# Changing a nanobody at its interface with a DUF3303 protein

The target is a DUF3303 domain-containing protein from a Euryarchaeota archaeon.

Target sequence: MSIYIDWARNPIIAKSQDEEKLSEFLIFLNKYGIKKHSIVMPDRETGGFILFLYQKIDEEIIDKWNEVNE

Starting nanobody, numbered sequentially along the chain: DVQLVESGGGLVQAGGSLRLSCAASGFTISNHDMYWGRQAPGKGREWVSGIIAIDGYEAYASSVKGRFTISRDNAKNTLYLQMNNLKPEDTALYYCVKDNFDLDDDDDDSEDLHYWGQGTQVTVSS

Predicted complex (target, then binder):
């Protein structure tokens, strides 16, 4: 629930205050073939965590993530 | 032929400084996300620092923030890690790491998405 994705950016970014949740999201994405991304890093603006995504993500993959996580 | 050659490791006393270098060949360093990772004896690999190709965003693990500085020299195709105020817990094999997102694209998830160098040993005595 705590992951925010800015779809309008290039590259796309994902942010969370919860490092473990963002890491789980990354593992989930890798499972569905989304492999072109940064590592999870500290977000200097929010004090939380950030991840850069360099690959298009199909909406149904996000739908599956949301089903498992709410 | 991608190659990453780390150097600059050594034995240093706590409080000391070292500068690690990673000479890259086979690709242009400024076109890729570049990282420093490390592995202490008997532990898993952890990331230390990164610099993002697109906007030069620099990030550091909380354990090294304020003490380590990542940089690159595009003319020499070389990545650096300046390590200051070293502590015994910084003892590890340090790896230069390149993202591997060129457009060979849709290989299976069994392939490593990152290219790791051989590493350079840093030992910090108390």
């Amino acid at each position: 629930m705590s992951i925010y994705i800015d779809w309008a950016r290039n590259p796309i970014i994902a942010k969370s205050q919860d490092e473990e949740k963002l890491s789980e999201f990354l593992i989930f994405l890798n499972k569905y073939g989304i492999k072109k991304h940064s590592i999870v890093m500290p977000d200097r603006e929010t004090g939380g965590f950030i991840l850069f995504l360099y690959q298009k993500i199909d909406e149904e993959i996000i739908d599956k993530w949301n089903e498992v996580n709410e | 032929d991608v190659q990453l050659v780390e150097s600059g490791g050594g034995l240093v006393q706590a409080g000391g400084s070292l500068r690690l270098s990673c000479a890259a060949s086979g690709f242009t360093i400024s076109n890729h996300d570049m990282y420093w990772g490390r592995q202490a004896p008997g532990k898993g690999r952890e990331w230390v620092s990164g610099i993002i190709a697109i906007d030069g965003y620099e990030a550091y693990a909380s354990s090294v923030k304020g003490r380590f500085t990542i940089s690159r020299d595009n003319a020499k195709n070389t990545l650096y890690l300046q390590m200051n105020n070293l502590k015994p817990e910084d003892t590890a094999l340090y790896y230069c790491v390149k993202d591997n997102f060129d457009l060979d694209d849709d290989d299976d998830d069994s392939e490593d998405l990152h290219y790791w160098g051989q590493g350079t040993q840093v030992t910090v005595s108390s």

All structures and outcomes here were computed rather than measured, so they are plausible but untested predictions.

## The surface around target I39 and M41

The first mutant combined Y35K in CDR1 with I52T in CDR2. Binder Y35 lay against target I39 and hydrogen-bonded to its backbone, while binder I52 rested on target M41 and F52. The pair was predicted to diminish binding. The model could no longer place the nanobody reliably, perhaps because a charged lysine and a small polar threonine covered these hydrophobic residues poorly.

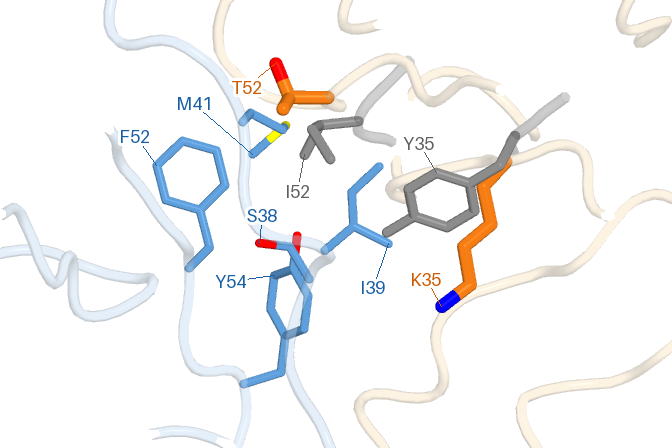
I52T and Y35K near target I39, M41 and F52, with old side chains gray, new ones orange and target residues blue. Here and below, any dashes link polar atoms that lie close in one sampled model; the text goes by what most predictions agree on, which may be fewer bonds.

Next came Y35W and I52W at the same positions, together with Y57R. Binder Y57 had touched target M41, I50 and F52 and hydrogen-bonded to the backbone of P42 and R44. This mutant was a poorer predicted binder than the starting design, with no dependable pose. The tryptophans may have crowded the interface, or arginine may have been a poor substitute for a ring on a nonpolar patch.

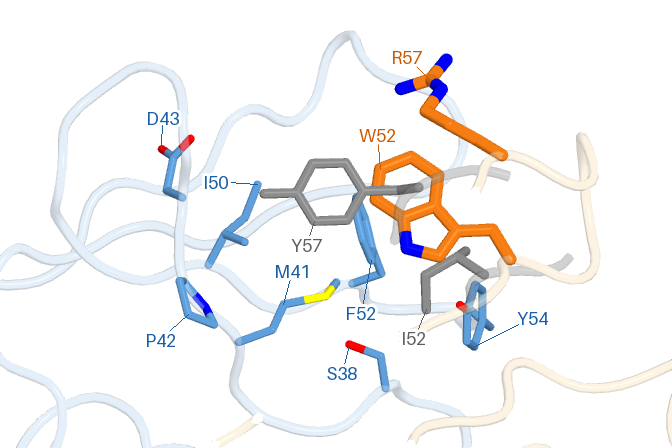
Y57R and I52W beside target M41, P42, I50 and F52.

## The CDR2 tip, CDR3 and the neighboring contacts

I54S shortened a CDR2 residue that leaned on target P11 and Y54, while D105Y replaced a CDR3 aspartate with no stable partner. Together they were predicted to be neutral, so the starting design remained the best design so far. Serine still reached P11 but not the target's tyrosine, and binder Y105 found no lasting contact. The isoleucine's extra bulk seemed dispensable.

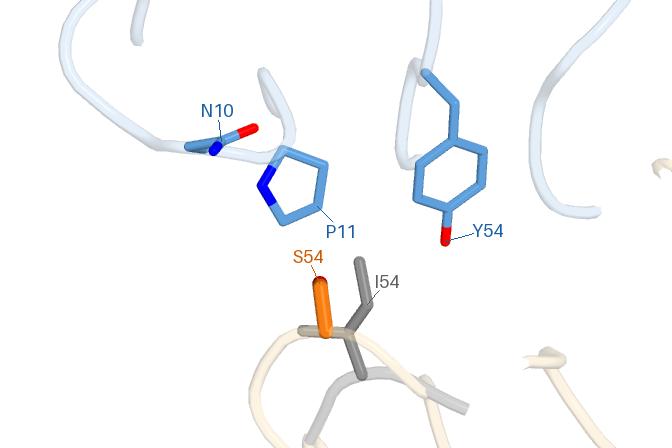
I54S near target N10, P11 and Y54.

D105Q, on its own, exchanged that unengaged aspartate for a neutral amide. Predicted binding was essentially unchanged. Binder Q105 formed a backbone hydrogen bond with target K36, but an exposed bond of this kind may gain little over bonding to water.

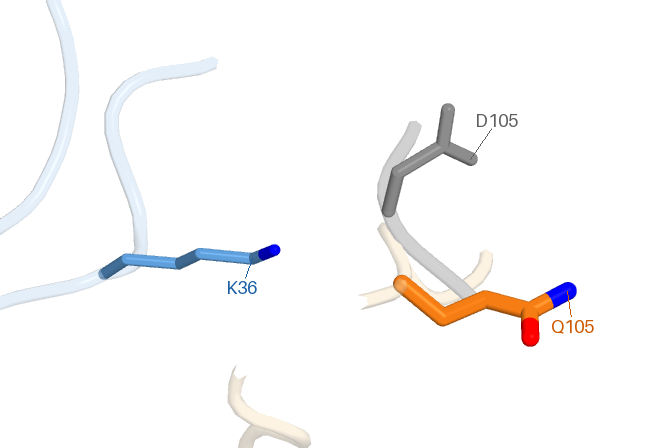
D105Q beside target K36.

Another mutant carried Y35R, I52L and D108H. It replaced the binder's tyrosine at target I39, its isoleucine at M41 and F52, and a CDR3 aspartate that only grazed K35. The combination was predicted to be deleterious, and its placement became uncertain. Leucine preserves hydrophobic character, which makes the loss of Y35 a plausible cause, although the changes were not separated.

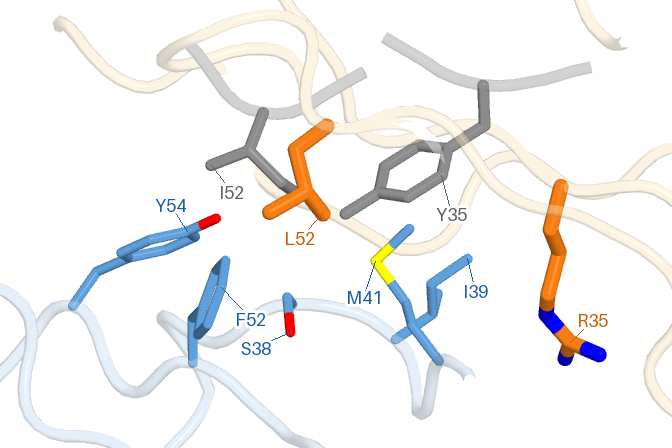
I52L and Y35R near target I39, M41 and F52.

Y35I, D55Y and F101L then altered all three CDRs. Besides the Y35 contact with target I39, they affected binder D55, which formed a salt bridge with target R9, and binder F101, which lay against target K36 and Y54. The result was a poorer predicted binder for which no convincing complex emerged. Isoleucine and leucine are nonpolar, but may have lacked the reach and flat faces of the rings they replaced.

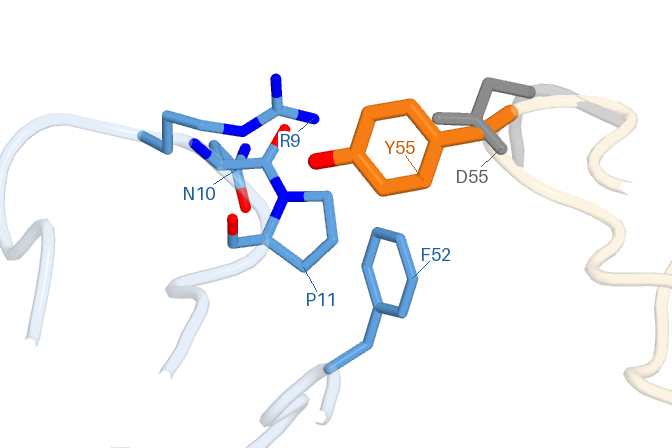
D55Y, with the mutant laid onto the earlier pose, near target R9, P11 and F52.

D33F changed a single CDR1 residue, an aspartate that touched and hydrogen-bonded to target Y54. It was predicted to diminish binding, and the pose was no longer well defined. Phenylalanine cannot make that hydrogen bond, and its ring may have been too large for the space beside the target's tyrosine.

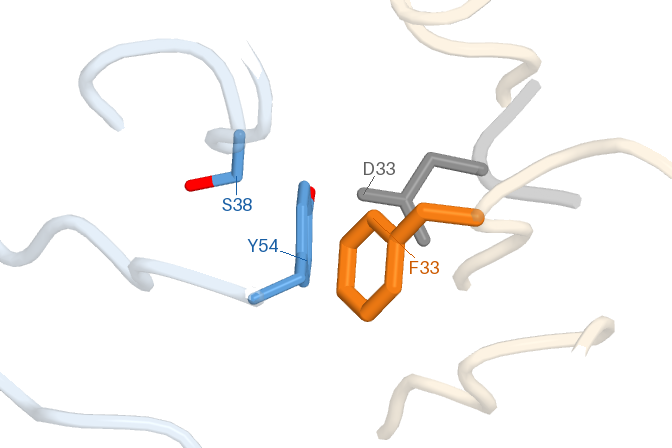
D33F next to target S38 and Y54.

I54Y put an aromatic ring in place of the binder isoleucine that met target P11 and Y54. The change was predicted to be neutral and was not kept. The new tyrosine lay along target N10 and P11 and hydrogen-bonded to the N10 backbone, but left target Y54. It probably traded one set of contacts for another of similar value.

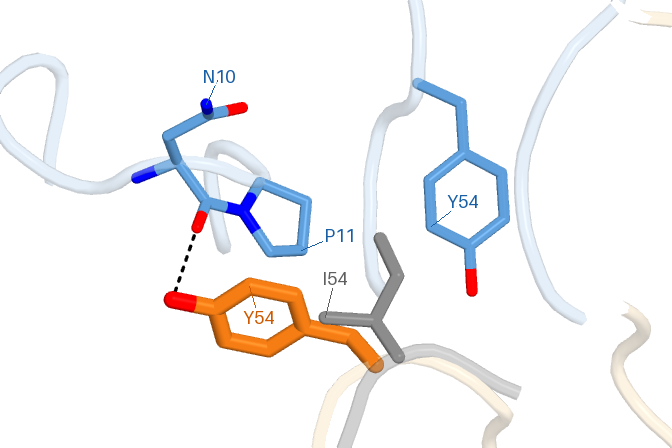
I54Y beside target N10, P11 and Y54.

I54T, D105L and S110Y followed. Binder I54 contacted target P11 and Y54, D105 had no steady partner, and S110 brushed target K35. This mutant was neither a better nor a poorer predicted binder. T54 hardly reached P11 and L105 stayed unengaged, while Y110 settled against K35 and hydrogen-bonded to its backbone. Gains and losses may have canceled, or these contacts may have mattered little.

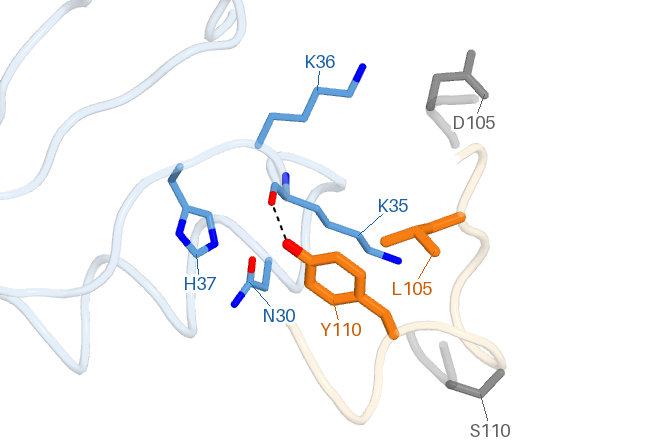
S110Y and D105L near target K35, K36 and H37, with the old binder laid onto the new pose.

## CDR2 along the target strand, and the flanking loops

Three CDR2 changes came together in I54Y, G56D and A59F. Binder I54 sat against target P11 and Y54, G56 made no regular contact, and the small A59 touched target M41. The mutant was predicted to boost binding and became the best design so far, with all three changes carried forward.

Binder Y54 kept the isoleucine's partners and D56 had none, while F59 spread across target I39, M41 and P42. Since I54Y alone had been neutral, the wider hydrophobic coverage by F59 is an attractive explanation, though G56D or the combination could also have contributed.

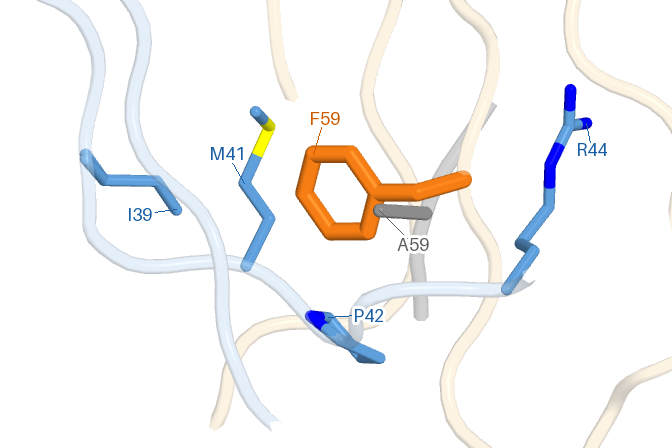
A59F beside target I39, M41, P42 and R44.

On this new background, E111D shortened a CDR3 glutamate that had no consistent contact with the target. The change was predicted to be neutral and was set aside. Aspartate also found no partner, as might be expected when the same charge remains away from the interface.

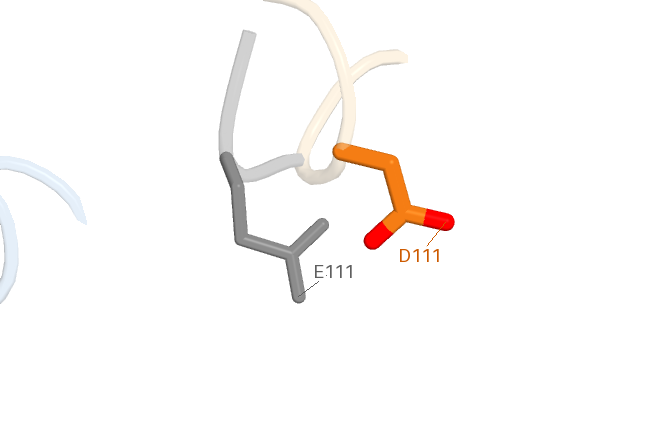
E111D, with the old binder laid onto the new pose and no target residue close enough to be drawn.

F59I and D105E were tried next. Binder F59 covered target I39, M41 and P42, and in the best design so far D105 made a backbone hydrogen bond with target K35. The pair was predicted to be deleterious, leaving no trustworthy pose. Earlier substitutions at 105 had been tolerated, so suspicion falls on isoleucine, which may not span the patch as a phenyl ring does.

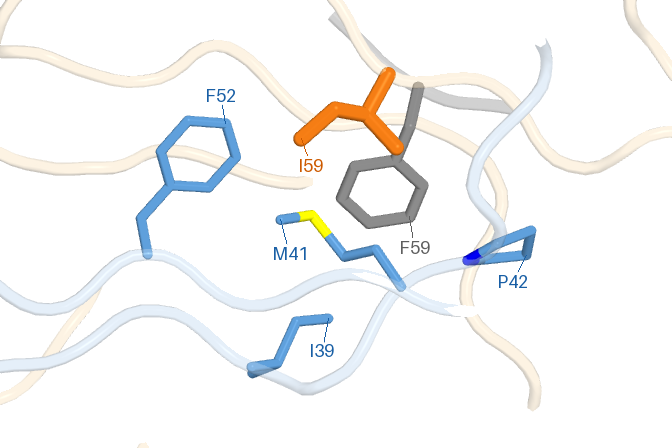
F59I near target I39, M41 and P42.

D33I, Y35W and D104W introduced larger hydrophobic side chains. Binder D33 and Y35 had hydrogen-bonded to target Y54 and the I39 backbone, respectively, while D104 lightly touched target K35. This mutant was a much poorer predicted binder, and the model could not settle on a complex. Disturbing both CDR1 hydrogen bonds while adding bulk probably spoiled the fit.

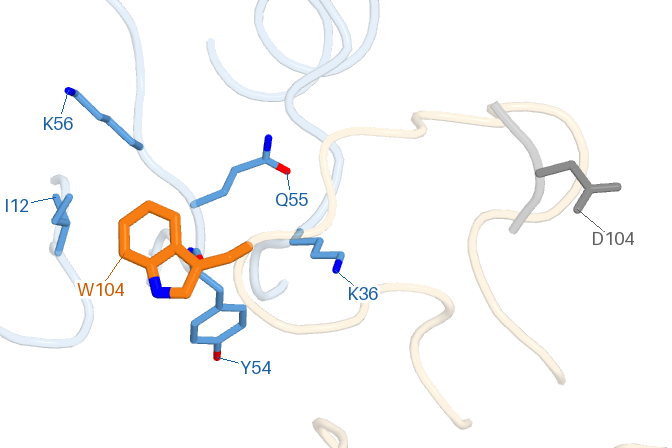
D104W, with the mutant laid onto the earlier pose, near target K36, Y54 and Q55.

D33A, I52V and D107S each made a side chain smaller. Binder D33 bonded to target Y54, I52 rested on target M41, and D107 by now had no stable contact. The set was predicted to be neutral and was not adopted.

A33 only skimmed target Y54, but binder A53 gained contact and a backbone hydrogen bond with that residue. V52 touched target M41 and F52, S107 grazed K35, and binder Y54 lost P11. The D33 hydrogen bond thus seemed replaceable, perhaps because a small substitute let a neighboring loop compensate.

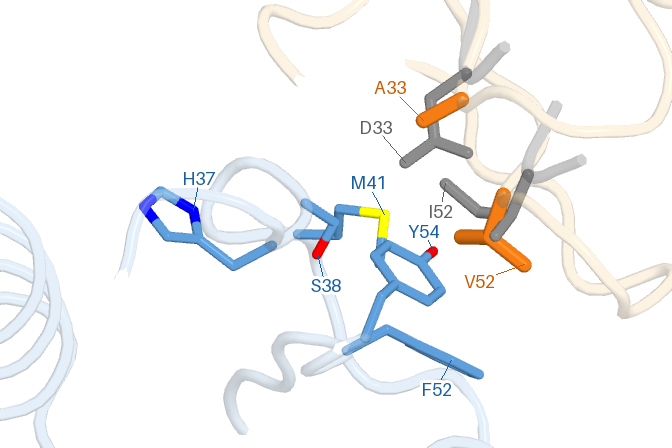
I52V and D33A near target M41, F52 and Y54.

The single change D55V replaced a binder aspartate that formed a salt bridge with target R9 and also touched target F52. It was predicted to be beneficial, and this mutant became the best design so far. Valine gave up the salt bridge and nestled against target P11 and F52, while binder Y54 lost its contact with P11. A nonpolar side chain probably suited this spot better, since a charge held beside hydrophobic residues sheds water at a cost that a salt bridge may not repay.

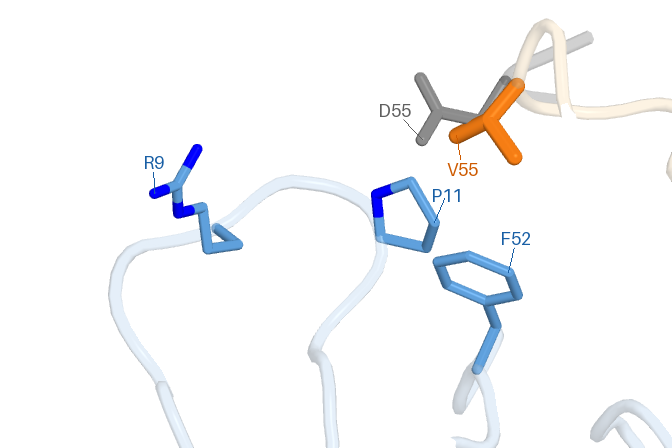
D55V among target R9, P11 and F52.

With V55 retained, the next mutant added D33S, F59E and L113T. Binder D33 bonded to target Y54, F59 lay over target I39, M41 and P42, and L113 had no persistent partner. These changes were predicted to diminish binding sharply, and no reliable pose remained. Because a small residue at 33 had been tolerated once, the likeliest cause was the charged glutamate facing a hydrophobic patch.

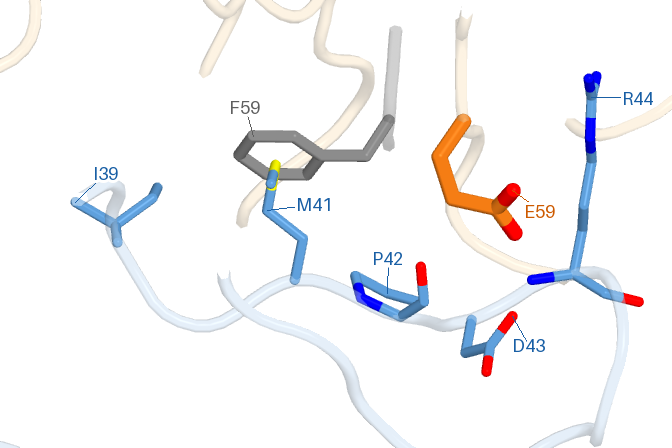
F59E near target I39, M41, P42 and D43.

Y35V and Y57D removed two of the binder's tyrosines. Y35 contacted target I39 and its backbone, while Y57 lay on target M41 and F52 and hydrogen-bonded to the P42 backbone. The pair was predicted to be strongly deleterious, with the nanobody's position left unresolved. Neither short replacement was likely to cover nonpolar surface and reach the target's backbone as tyrosine had.

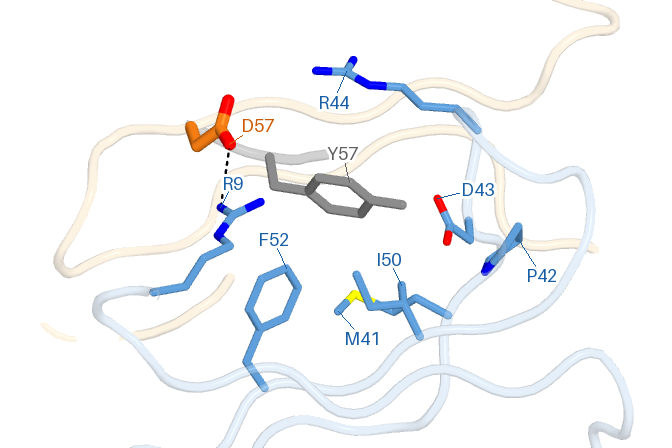
Y57D near target M41, P42, R44 and F52.

## CDR3 and the target loop at K35 and K36

D109W and E111D changed two CDR3 residues, neither of which had a steady contact with the target. This mutant was a much better predicted binder, and both changes were kept.

Binder D111 now formed a salt bridge with target K35. Elsewhere in CDR3, D102 and D105 gained backbone hydrogen bonds with target K36, and L103 came to rest on target Y54. W109 itself made no lasting contact with the target. Since E111D alone had been neutral on an earlier background, the tryptophan may have helped reshape the loop so that its neighbors could engage, but D109W was never tried alone.

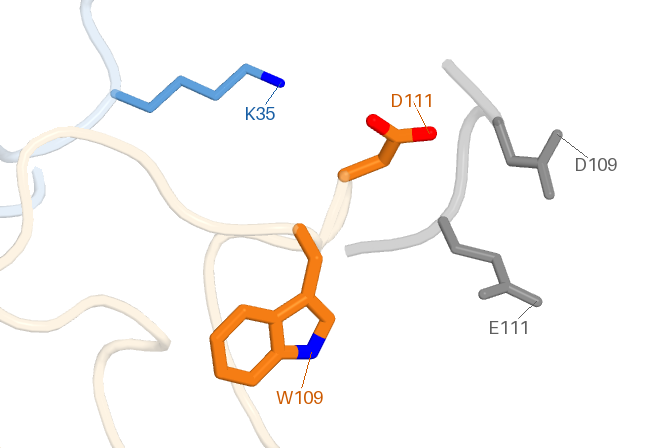
D109W and E111D with target K35, the old binder laid onto the new pose.

## What the predictions favor for this target

The best design overall carried I54Y, D55V, G56D, A59F, D109W and E111D. It was a far better predicted binder than the starting nanobody, with a confidently modelled interface.

Its sequence: DVQLVESGGGLVQAGGSLRLSCAASGFTISNHDMYWGRQAPGKGREWVSGIIAYVDYEFYASSVKGRFTISRDNAKNTLYLQMNNLKPEDTALYYCVKDNFDLDDDDDWSDDLHYWGQGTQVTVSS

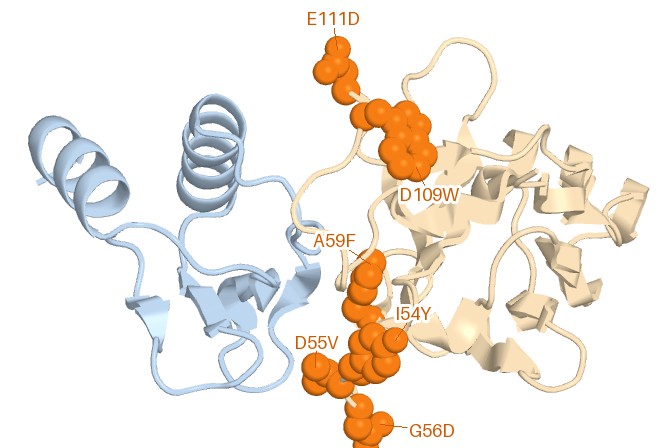
The whole final complex, with the target pale blue, the binder pale orange and side chains that differ from the start as orange spheres.

The predictions favor aromatic coverage of the hydrophobic surface formed by target I39, M41, P42, I50 and F52. Binder Y35, Y57 and F59 supplied it, supported by framework W47, and the tyrosines also hydrogen-bonded to the target's backbone. Every mutant that replaced one of these three was a poorer predicted binder, although each carried other changes too.

Compact nonpolar residues appear to suit binder position 52, against target M41 and F52, and position 55, where valine beside target P11 and F52 was preferred to a salt bridge. Next to target Y54, the predictions favor a small residue at binder 33, while binder 54 accepted varied side chains. In CDR3, they favor F101 and L103 against target Y54, backbone hydrogen bonds with K36, and an acidic residue positioned to meet K35.

The changes to avoid are those that put charge on the hydrophobic patch, shrink the rings covering it, or add bulk at binder position 33.